Designing a minibinder for a DUF7674 family protein

The target is a DUF7674 family protein from Paenibacillaceae: MSRVLEYGKLISNLLSHLPAIRPYYEEEMEWLKEDLPHVIFGIVVVPYIVKHLQEQEGLEEIFEFLEKMAVSNDEEVEGVLVVSVLEPLLIERDVIGLAESQMRQKTRQLFDIIKKTNGFH

The starting binder is: MSEEKDERRRLAREVIERGRKHEDKELRHLYYRFAAAIARGPSAVEAFRLVKSIEDEEEFERAIREFLKELEEEQ

Backbone model:
């Protein structure tokens, strides 16, 4: 493991790893005007993931980045992944099956916990 | 930009500002999650309209948590 993803650098790492997301990020920043990861991931990253799942394109680098978040050992980064990405994805019925197939080891473990927690209540 | 999208952004901003006043980081992030849901679609907008008159902050927080939990359950 060469470098641990930190919460304070989460947005810059997002833009570096997924540069094609930048126009969408910039559009939302025109009104938001702040780097709030729990908001940005919910309004920029989630729609971006859903779009790419629907198009079945560019999925490897997306889920590679999610896995970097999942293994980061930073509780705030994991928090963003869980509550601002994975939980919102649960309701995307048309793409959730494909999304699951793309999840790497730790991301999938977190997602399975989320499904069990929500599915047995 | 559609009028619906602009309205969702205005409501999301209102929730962000309400959340920003909280020193508790977890509570602030709860509000930010709700704001993101509002910006994404109409279901959270309707939830906000139902709960925005709640004056008791603890009751408002509980309502937001319940909505977000329901959103995550299979529909």
């Amino acid at each position: 493991m060469s470098r641990v993803l930190e919460y304070g650098k989460l947005i810059s790492n997002l833009l570096s790893h997924l540069p094609a997301i930048r126009p969408y990020y910039e559009e939302e920043m025109e009104w938001l005007k702040e780097d709030l990861p729990h908001v940005i991931f919910g309004i920029v990253v989630v729609p971006y993931i859903v779009k790419h799942l629907q198009e079945q394109e560019g999925l490897e680098e997306i889920f590679e980045f999610l896995e970097k978040m999942a293994v980061s050992n930073d509780e705030e980064v994991e928090g963003v992944l869980v509550v601002s990405v994975l939980e919102p994805l649960l309701i995307e019925r048309d793409v959730i099956g494909l999304a699951e197939s793309q999840m790497r080891q730790k991301t999938r473990q977190l997602f399975d916990i989320i499904k069990k927690t929500n599915g047995f209540h | 930009m559609s009028e619906e999208k602009d309205e969702r952004r205005r409501l999301a901003r209102e929730v962000i500002e309400r959340g920003r006043k909280h020193e508790d980081k977890e509570l602030r992030h709860l509000y930010y999650r709700f704001a993101a849901a509002i910006a994404r679609g109409p279901s959270a907008v309707e939830a906000f309209r139902l709960v925005k008159s709640i004056e008791d902050e603890e009751e408002f927080e509980r309502a937001i948590r319940e909505f977000l939990k329901e959103l995550e359950e299979e529909q």

Every structure and outcome here is a computed prediction, with no experimental measurement behind it.

1. How is predicted binding affected by the binder edits R9E/A12M? Very negatively. In the starting design, both positions lie on helix 1 against target W31, and R9 forms a salt bridge with target E28. The variant has no reliable modelled pose. Glutamate may repel that acidic partner, and methionine may be too large for alanine's place beside the tryptophan. The starting design remains the current lead.

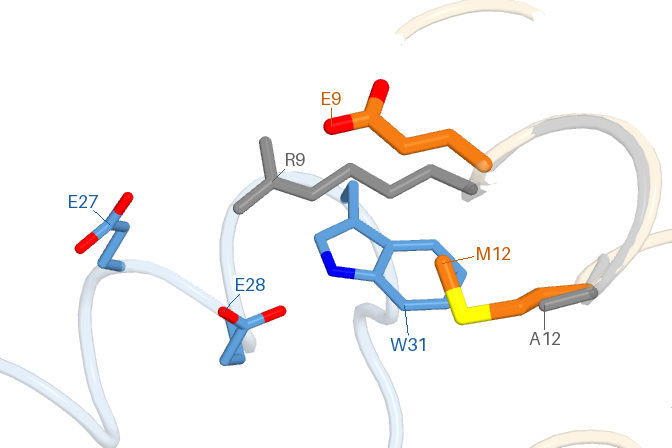
R9E/A12M is overlaid on the earlier pose near target E27, E28 and W31, with old side chains gray, new ones orange and target residues blue. Dashes in these pictures mark polar contacts in a single prediction; the text counts only contacts that most of the models share.

2. Is R9L/A12L/E72K a gain-of-affinity combination? No, predicted affinity falls sharply. Leucine cannot keep R9's salt bridge, and position 12 again grows beside target W31. On helix 4, E72K removes an acid that sat close to target E87, which looks helpful on paper, but no convincing complex forms in which to check it.

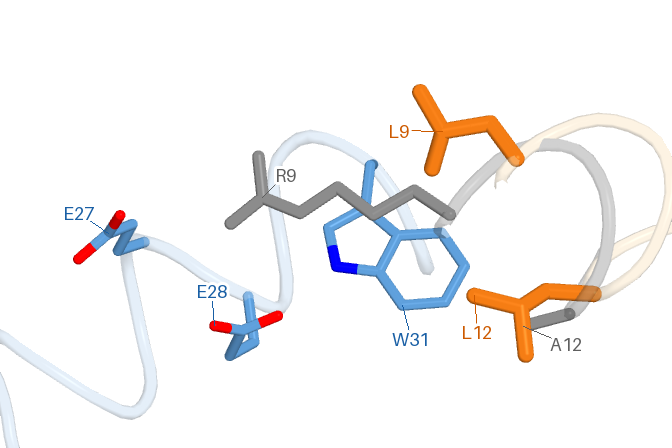
R9L/A12L is overlaid on the earlier pose beside target E27, E28 and W31.

3. Is I16K/K69R/E72T an improvement over the current lead? No, it is predicted to be a step backward. I16 rests on target L36 and V39, whereas lysine leaves V39, touches target L32 and pairs with target E34. T72 trades target E87 for N118 and F120, and position 69 makes no lasting contact either way. The new salt bridge may be poor compensation for isoleucine's hydrophobic fit.

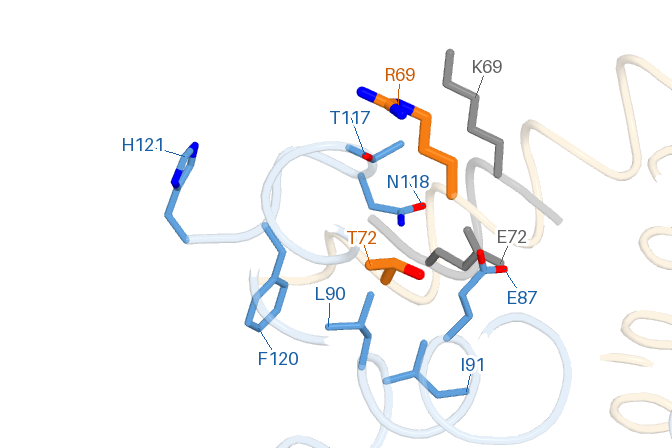
E72T/K69R appears with target E87, L90, I91, T117, N118, F120 and H121.

4. Would A12H/R13F/E72R make a stronger or weaker binder? Much weaker, by prediction, with no dependable pose. R13 normally hydrogen-bonds to the backbone of target W31 and L32 and pairs with target E34, and a phenylalanine side chain can do neither. Histidine also enlarges position 12, so crowding is again a suspect.

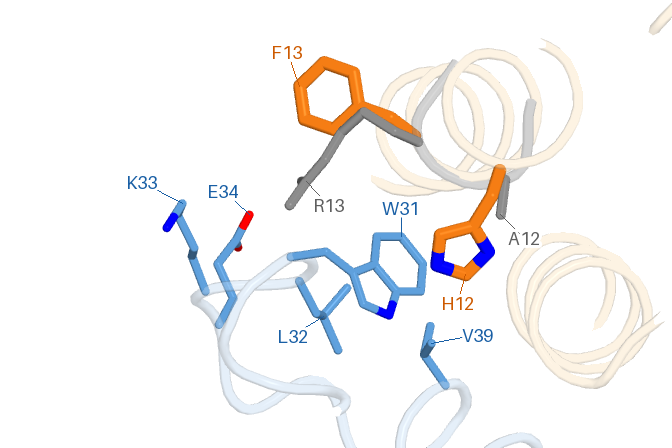
R13F/A12H is overlaid on the earlier pose near target W31, L32 and E34.

5. How would you describe the impact of R9S/R33L on binding? Strongly negative, the prediction suggests, and the binder's placement becomes uncertain. Serine offers little to cover target W31. On helix 2, R33 lay against target V83 and paired with target E87, a charge match that leucine cannot supply. Weakening both helices' holds at once may be too much.

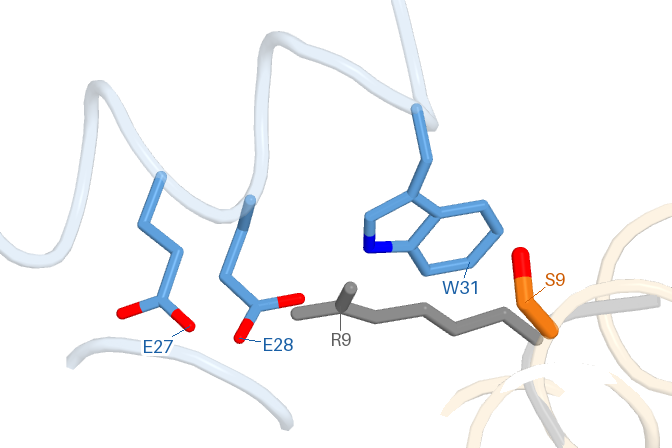
R9S is overlaid on the earlier pose beside target E27, E28 and W31.

6. What verdict describes the predicted binding consequence of I16P/K69L/E72D? Decline. It is a steep one, leaving no trustworthy pose. Proline probably distorts helix 1 where isoleucine met target L36 and V39. Aspartate retains the negative charge that sat near target E87, while K69 had no stable contact to lose.

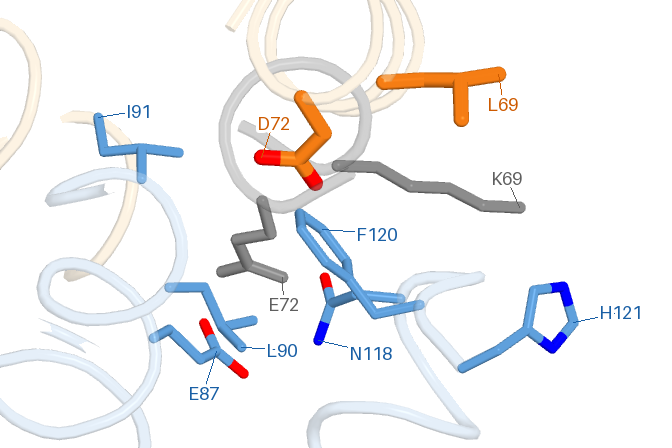
E72D/K69L appears with target E87, L90, I91, N118 and F120.

7. How is predicted binding affected by K5E/R33H/E73D? It isn't, really. Position 5 loses its salt bridge to target E27, and H33 stays against target V83 but gives up the bridge to target E87. Position 73 remains out of steady contact. These two charge pairs therefore seem dispensable, though with no gain the edits are not kept.

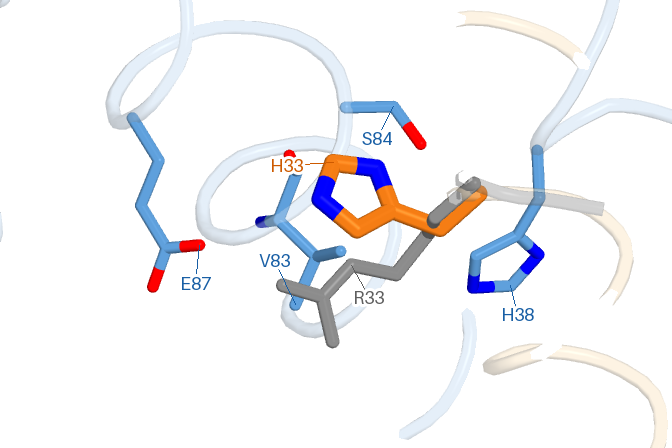
R33H is shown among target H38, V83, S84 and E87.

8. Is R9G/R33I/A36D a gain-of-affinity combination? No, it greatly reduces expected affinity, and no clear binding arrangement emerges. A36 sits against target G42, where aspartate would probably force a charge into a tight space. Glycine removes the side chain that covered target W31 and may loosen helix 1, while I33 cannot pair with target E87.

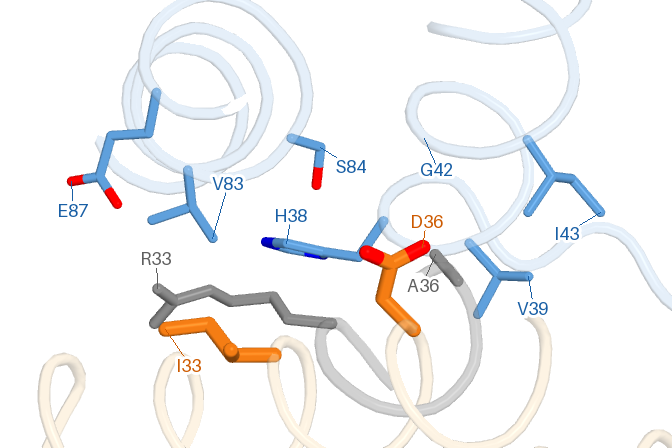
A36D/R33I appears with target H38, G42, I43, V83 and E87.

9. Does I16F/R20Y/E72N improve on the current lead? No, it is a large predicted setback, without a credible pose. Phenylalanine may overfill isoleucine's place on target L36 and V39, and tyrosine cannot replace R20's salt bridge to target E34. Neutralizing position 72 does not rescue the combination.

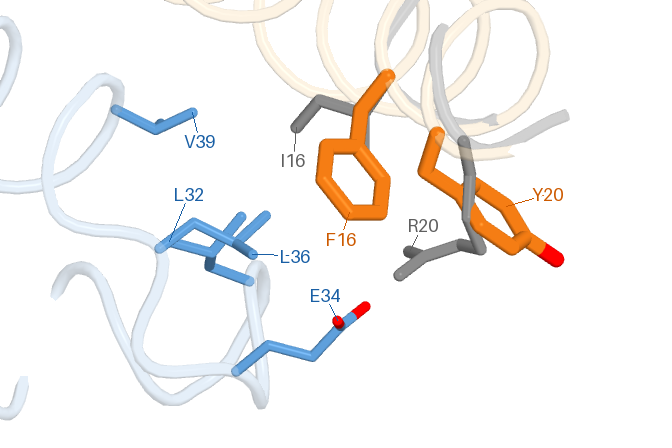
I16F/R20Y is overlaid on the earlier pose near target L32, E34, L36 and V39.

10. With R40K/E72I, would you call the binder stronger or weaker? Stronger, as modelled. E72 sat against the like-charged target E87, whereas isoleucine nestles among target L90, I91, N118 and F120. Exchanging repulsion for largely hydrophobic packing plausibly explains the gain. However, position 40 changes too, leaving target P88 and a hydrogen bond to the target G42 backbone to lie against target I43. Both edits enter the current lead.

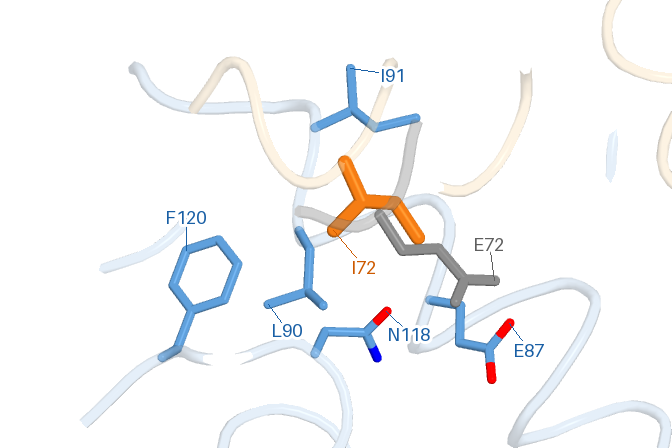
E72I is shown among target E87, L90, I91, N118 and F120.

11. What impact would you expect R13A/R20N/Y32V to have on binding? A severely negative one, by prediction, with no settled pose. Both arginines that paired with target E34 disappear, along with R13's hydrogen bonds to the target backbone. Valine is also probably too short to span target L36, H38 and V39 as the tyrosine ring did.

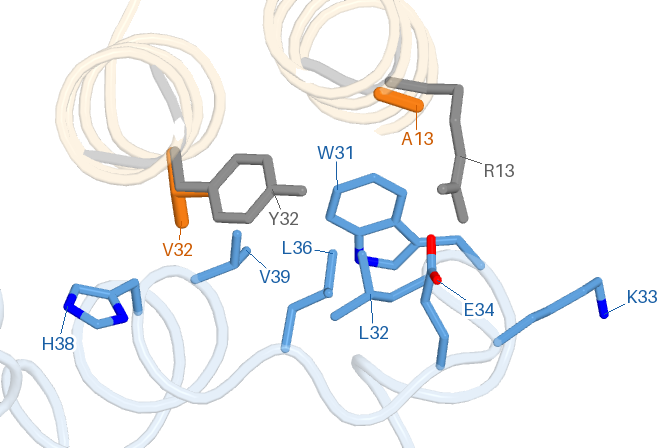
R13A/Y32V is overlaid on the earlier pose near target W31, L32, E34, L36, H38 and V39.

12. What does R9L/R13W mean for predicted binding? Decline, and a large one. L9 still touches target W31, and W13 touches target L32, but their salt bridges to target E27, E28 and E34 vanish, as do the backbone hydrogen bonds. Elsewhere, binder Y32 loses target L36 while binder Q75 reaches target R93. Two hydrophobic replacements together seem to suit this acid-lined surface poorly.

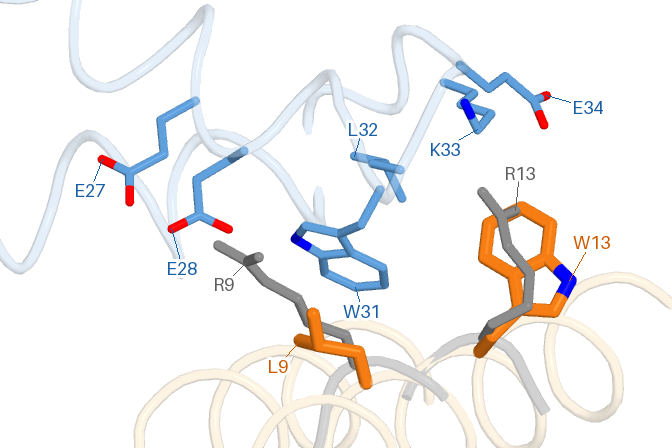
R13W/R9L appears with target E27, E28, W31, L32 and E34.

13. How does E17K/A36Q/L71V affect modelled binding? Very negatively. K17 removes a like-charge encounter with target E34, but V71 loses leucine's contact with target I91. Q36 keeps target G42, adds target I43 and hydrogen-bonds to the target H38 backbone. Meanwhile, the unedited binder R13 loses its hold on target L32 and E34, suggesting that extra bulk at position 36 shifts the binder.

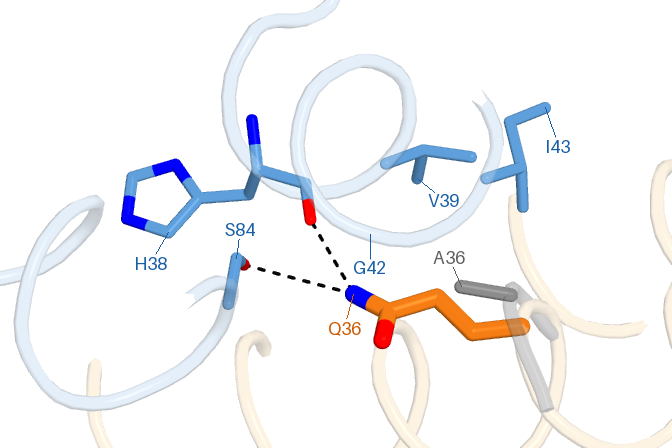
A36Q is shown beside target H38, V39, G42 and I43.

14. Does R13V/H29N/K40G bring a gain in affinity? No, predicted affinity is about the same. V13 replaces arginine's polar links with packing against target W31, N29 touches target H38 without histidine's hydrogen bond, and G40 only grazes target I43. Binder R33 also loses its bridge to target E87. The contacts do not explain why these losses cost so little, and the current lead stands.

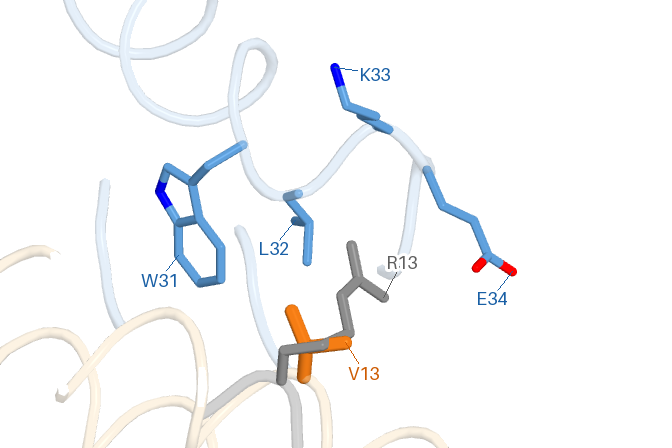
R13V appears with target W31, L32, K33 and E34.

15. Is R9Q/R20K/H29N an improvement over the current lead? Yes, a predicted improvement. Q9 stays on target W31 without the bridges to target E27 and E28, so position 9 evidently needs no positive charge. K20 preserves the pairing with target E34, and N29 keeps both packing and a hydrogen bond with target H38. Binder K40 gains a bridge to target E28, while binder R13 loses its bond to the target W31 backbone. No single edit can take the credit, and all three carry forward.

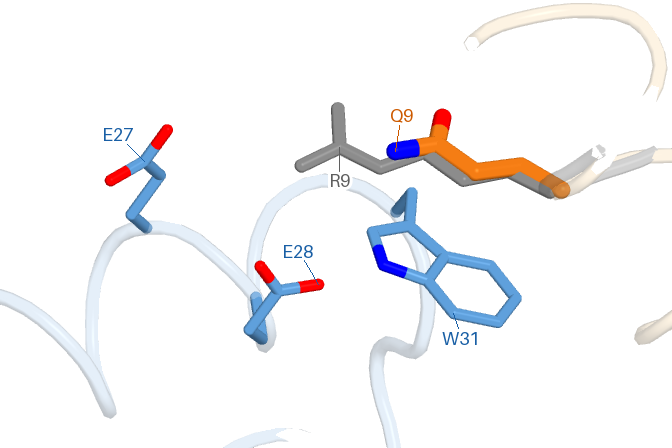
R9Q is shown beside target E27, E28 and W31.

16. Would R13I/Q75E give a stronger or weaker binder? Weaker, as computed. I13 touches target W31 but surrenders the bond to the target L32 backbone and the bridge to target E34. At the binder's tail, Q75 lay on target I91 and hydrogen-bonded to target R93, whereas glutamate makes only a salt bridge to that arginine. Since valine at position 13 was tolerated in step 14, the tail edit may be the costlier one.

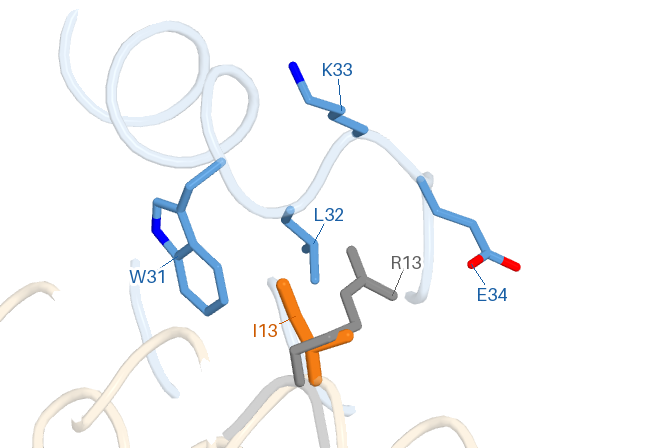
R13I appears with target W31, L32, K33 and E34.

17. How would you describe the impact of Y31Q/K40L/Q75N on binding? Positive, according to the prediction. L40 gives up the bridge to target E28 but covers target P47 as well as I43, a nonpolar patch that should suit leucine. N75 keeps the packing on target I91 and the backbone hydrogen bond to target R93, and binder I72 gains its own backbone bond to that arginine. Binder position 31 has no steady contact before or after. The three edits are kept together.

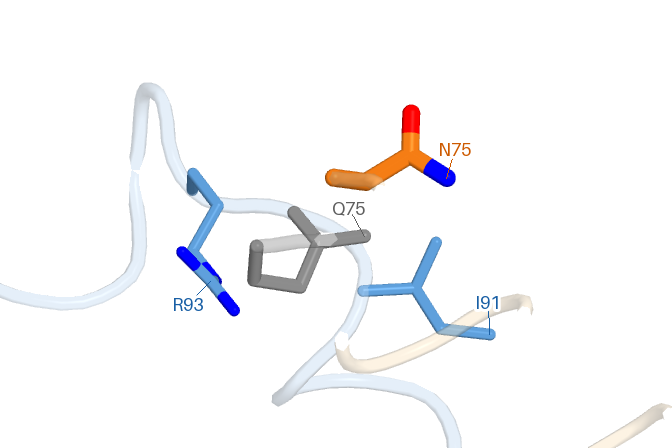
Q75N appears near target I91 and R93, with the old binder overlaid on the new pose.

The best design comes from step 17, carries R9Q/R20K/H29N/Y31Q/R40L/E72I/Q75N, and is predicted to bind far better than the start: MSEEKDERQRLAREVIERGKKHEDKELRNLQYRFAAAIALGPSAVEAFRLVKSIEDEEEFERAIREFLKELIEEN

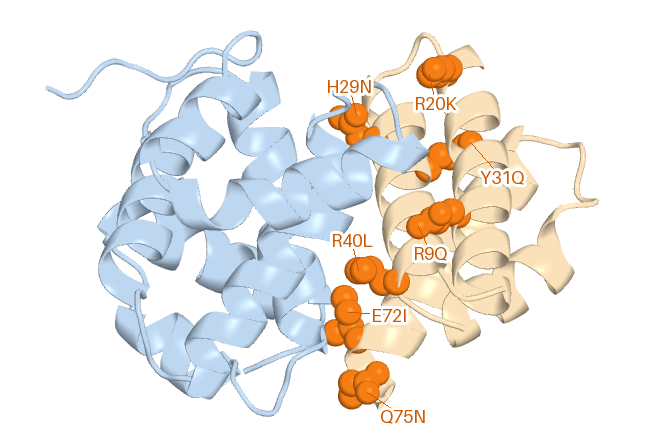
The whole final complex shows the target in pale blue and the binder in pale orange, with side chains that differ from the start as orange spheres.

What does this target want from a binder? The edits came in groups, so preferences at single positions are inferences. On binder helix 1, the predictions favor a long polar side chain such as Q9 and a small A12 against target W31, an aliphatic I16 on target V39, and basic residues at 13 and 20 near target E34, although valine at 13 can be tolerated.

On helix 2, they favor N29 hydrogen-bonding to target H38, aromatic Y32 across target L36, H38 and V39, small A36 and A39 against target G42 and W31 respectively, and hydrophobic L40 on target I43 and P47. Toward the tail, they favor hydrophobic L71 and I72 on target L90, I91 and F120, with a neutral amide at 75 beside target R93.

The predictions argue against bulk at binder positions 12 and 36, proline, lysine or phenylalanine at 16, acids at 72 and 75, and large hydrophobic residues at 9 and 13 together. Several salt bridges prove expendable in these models, so close packing appears to be a better guide than adding charge pairs.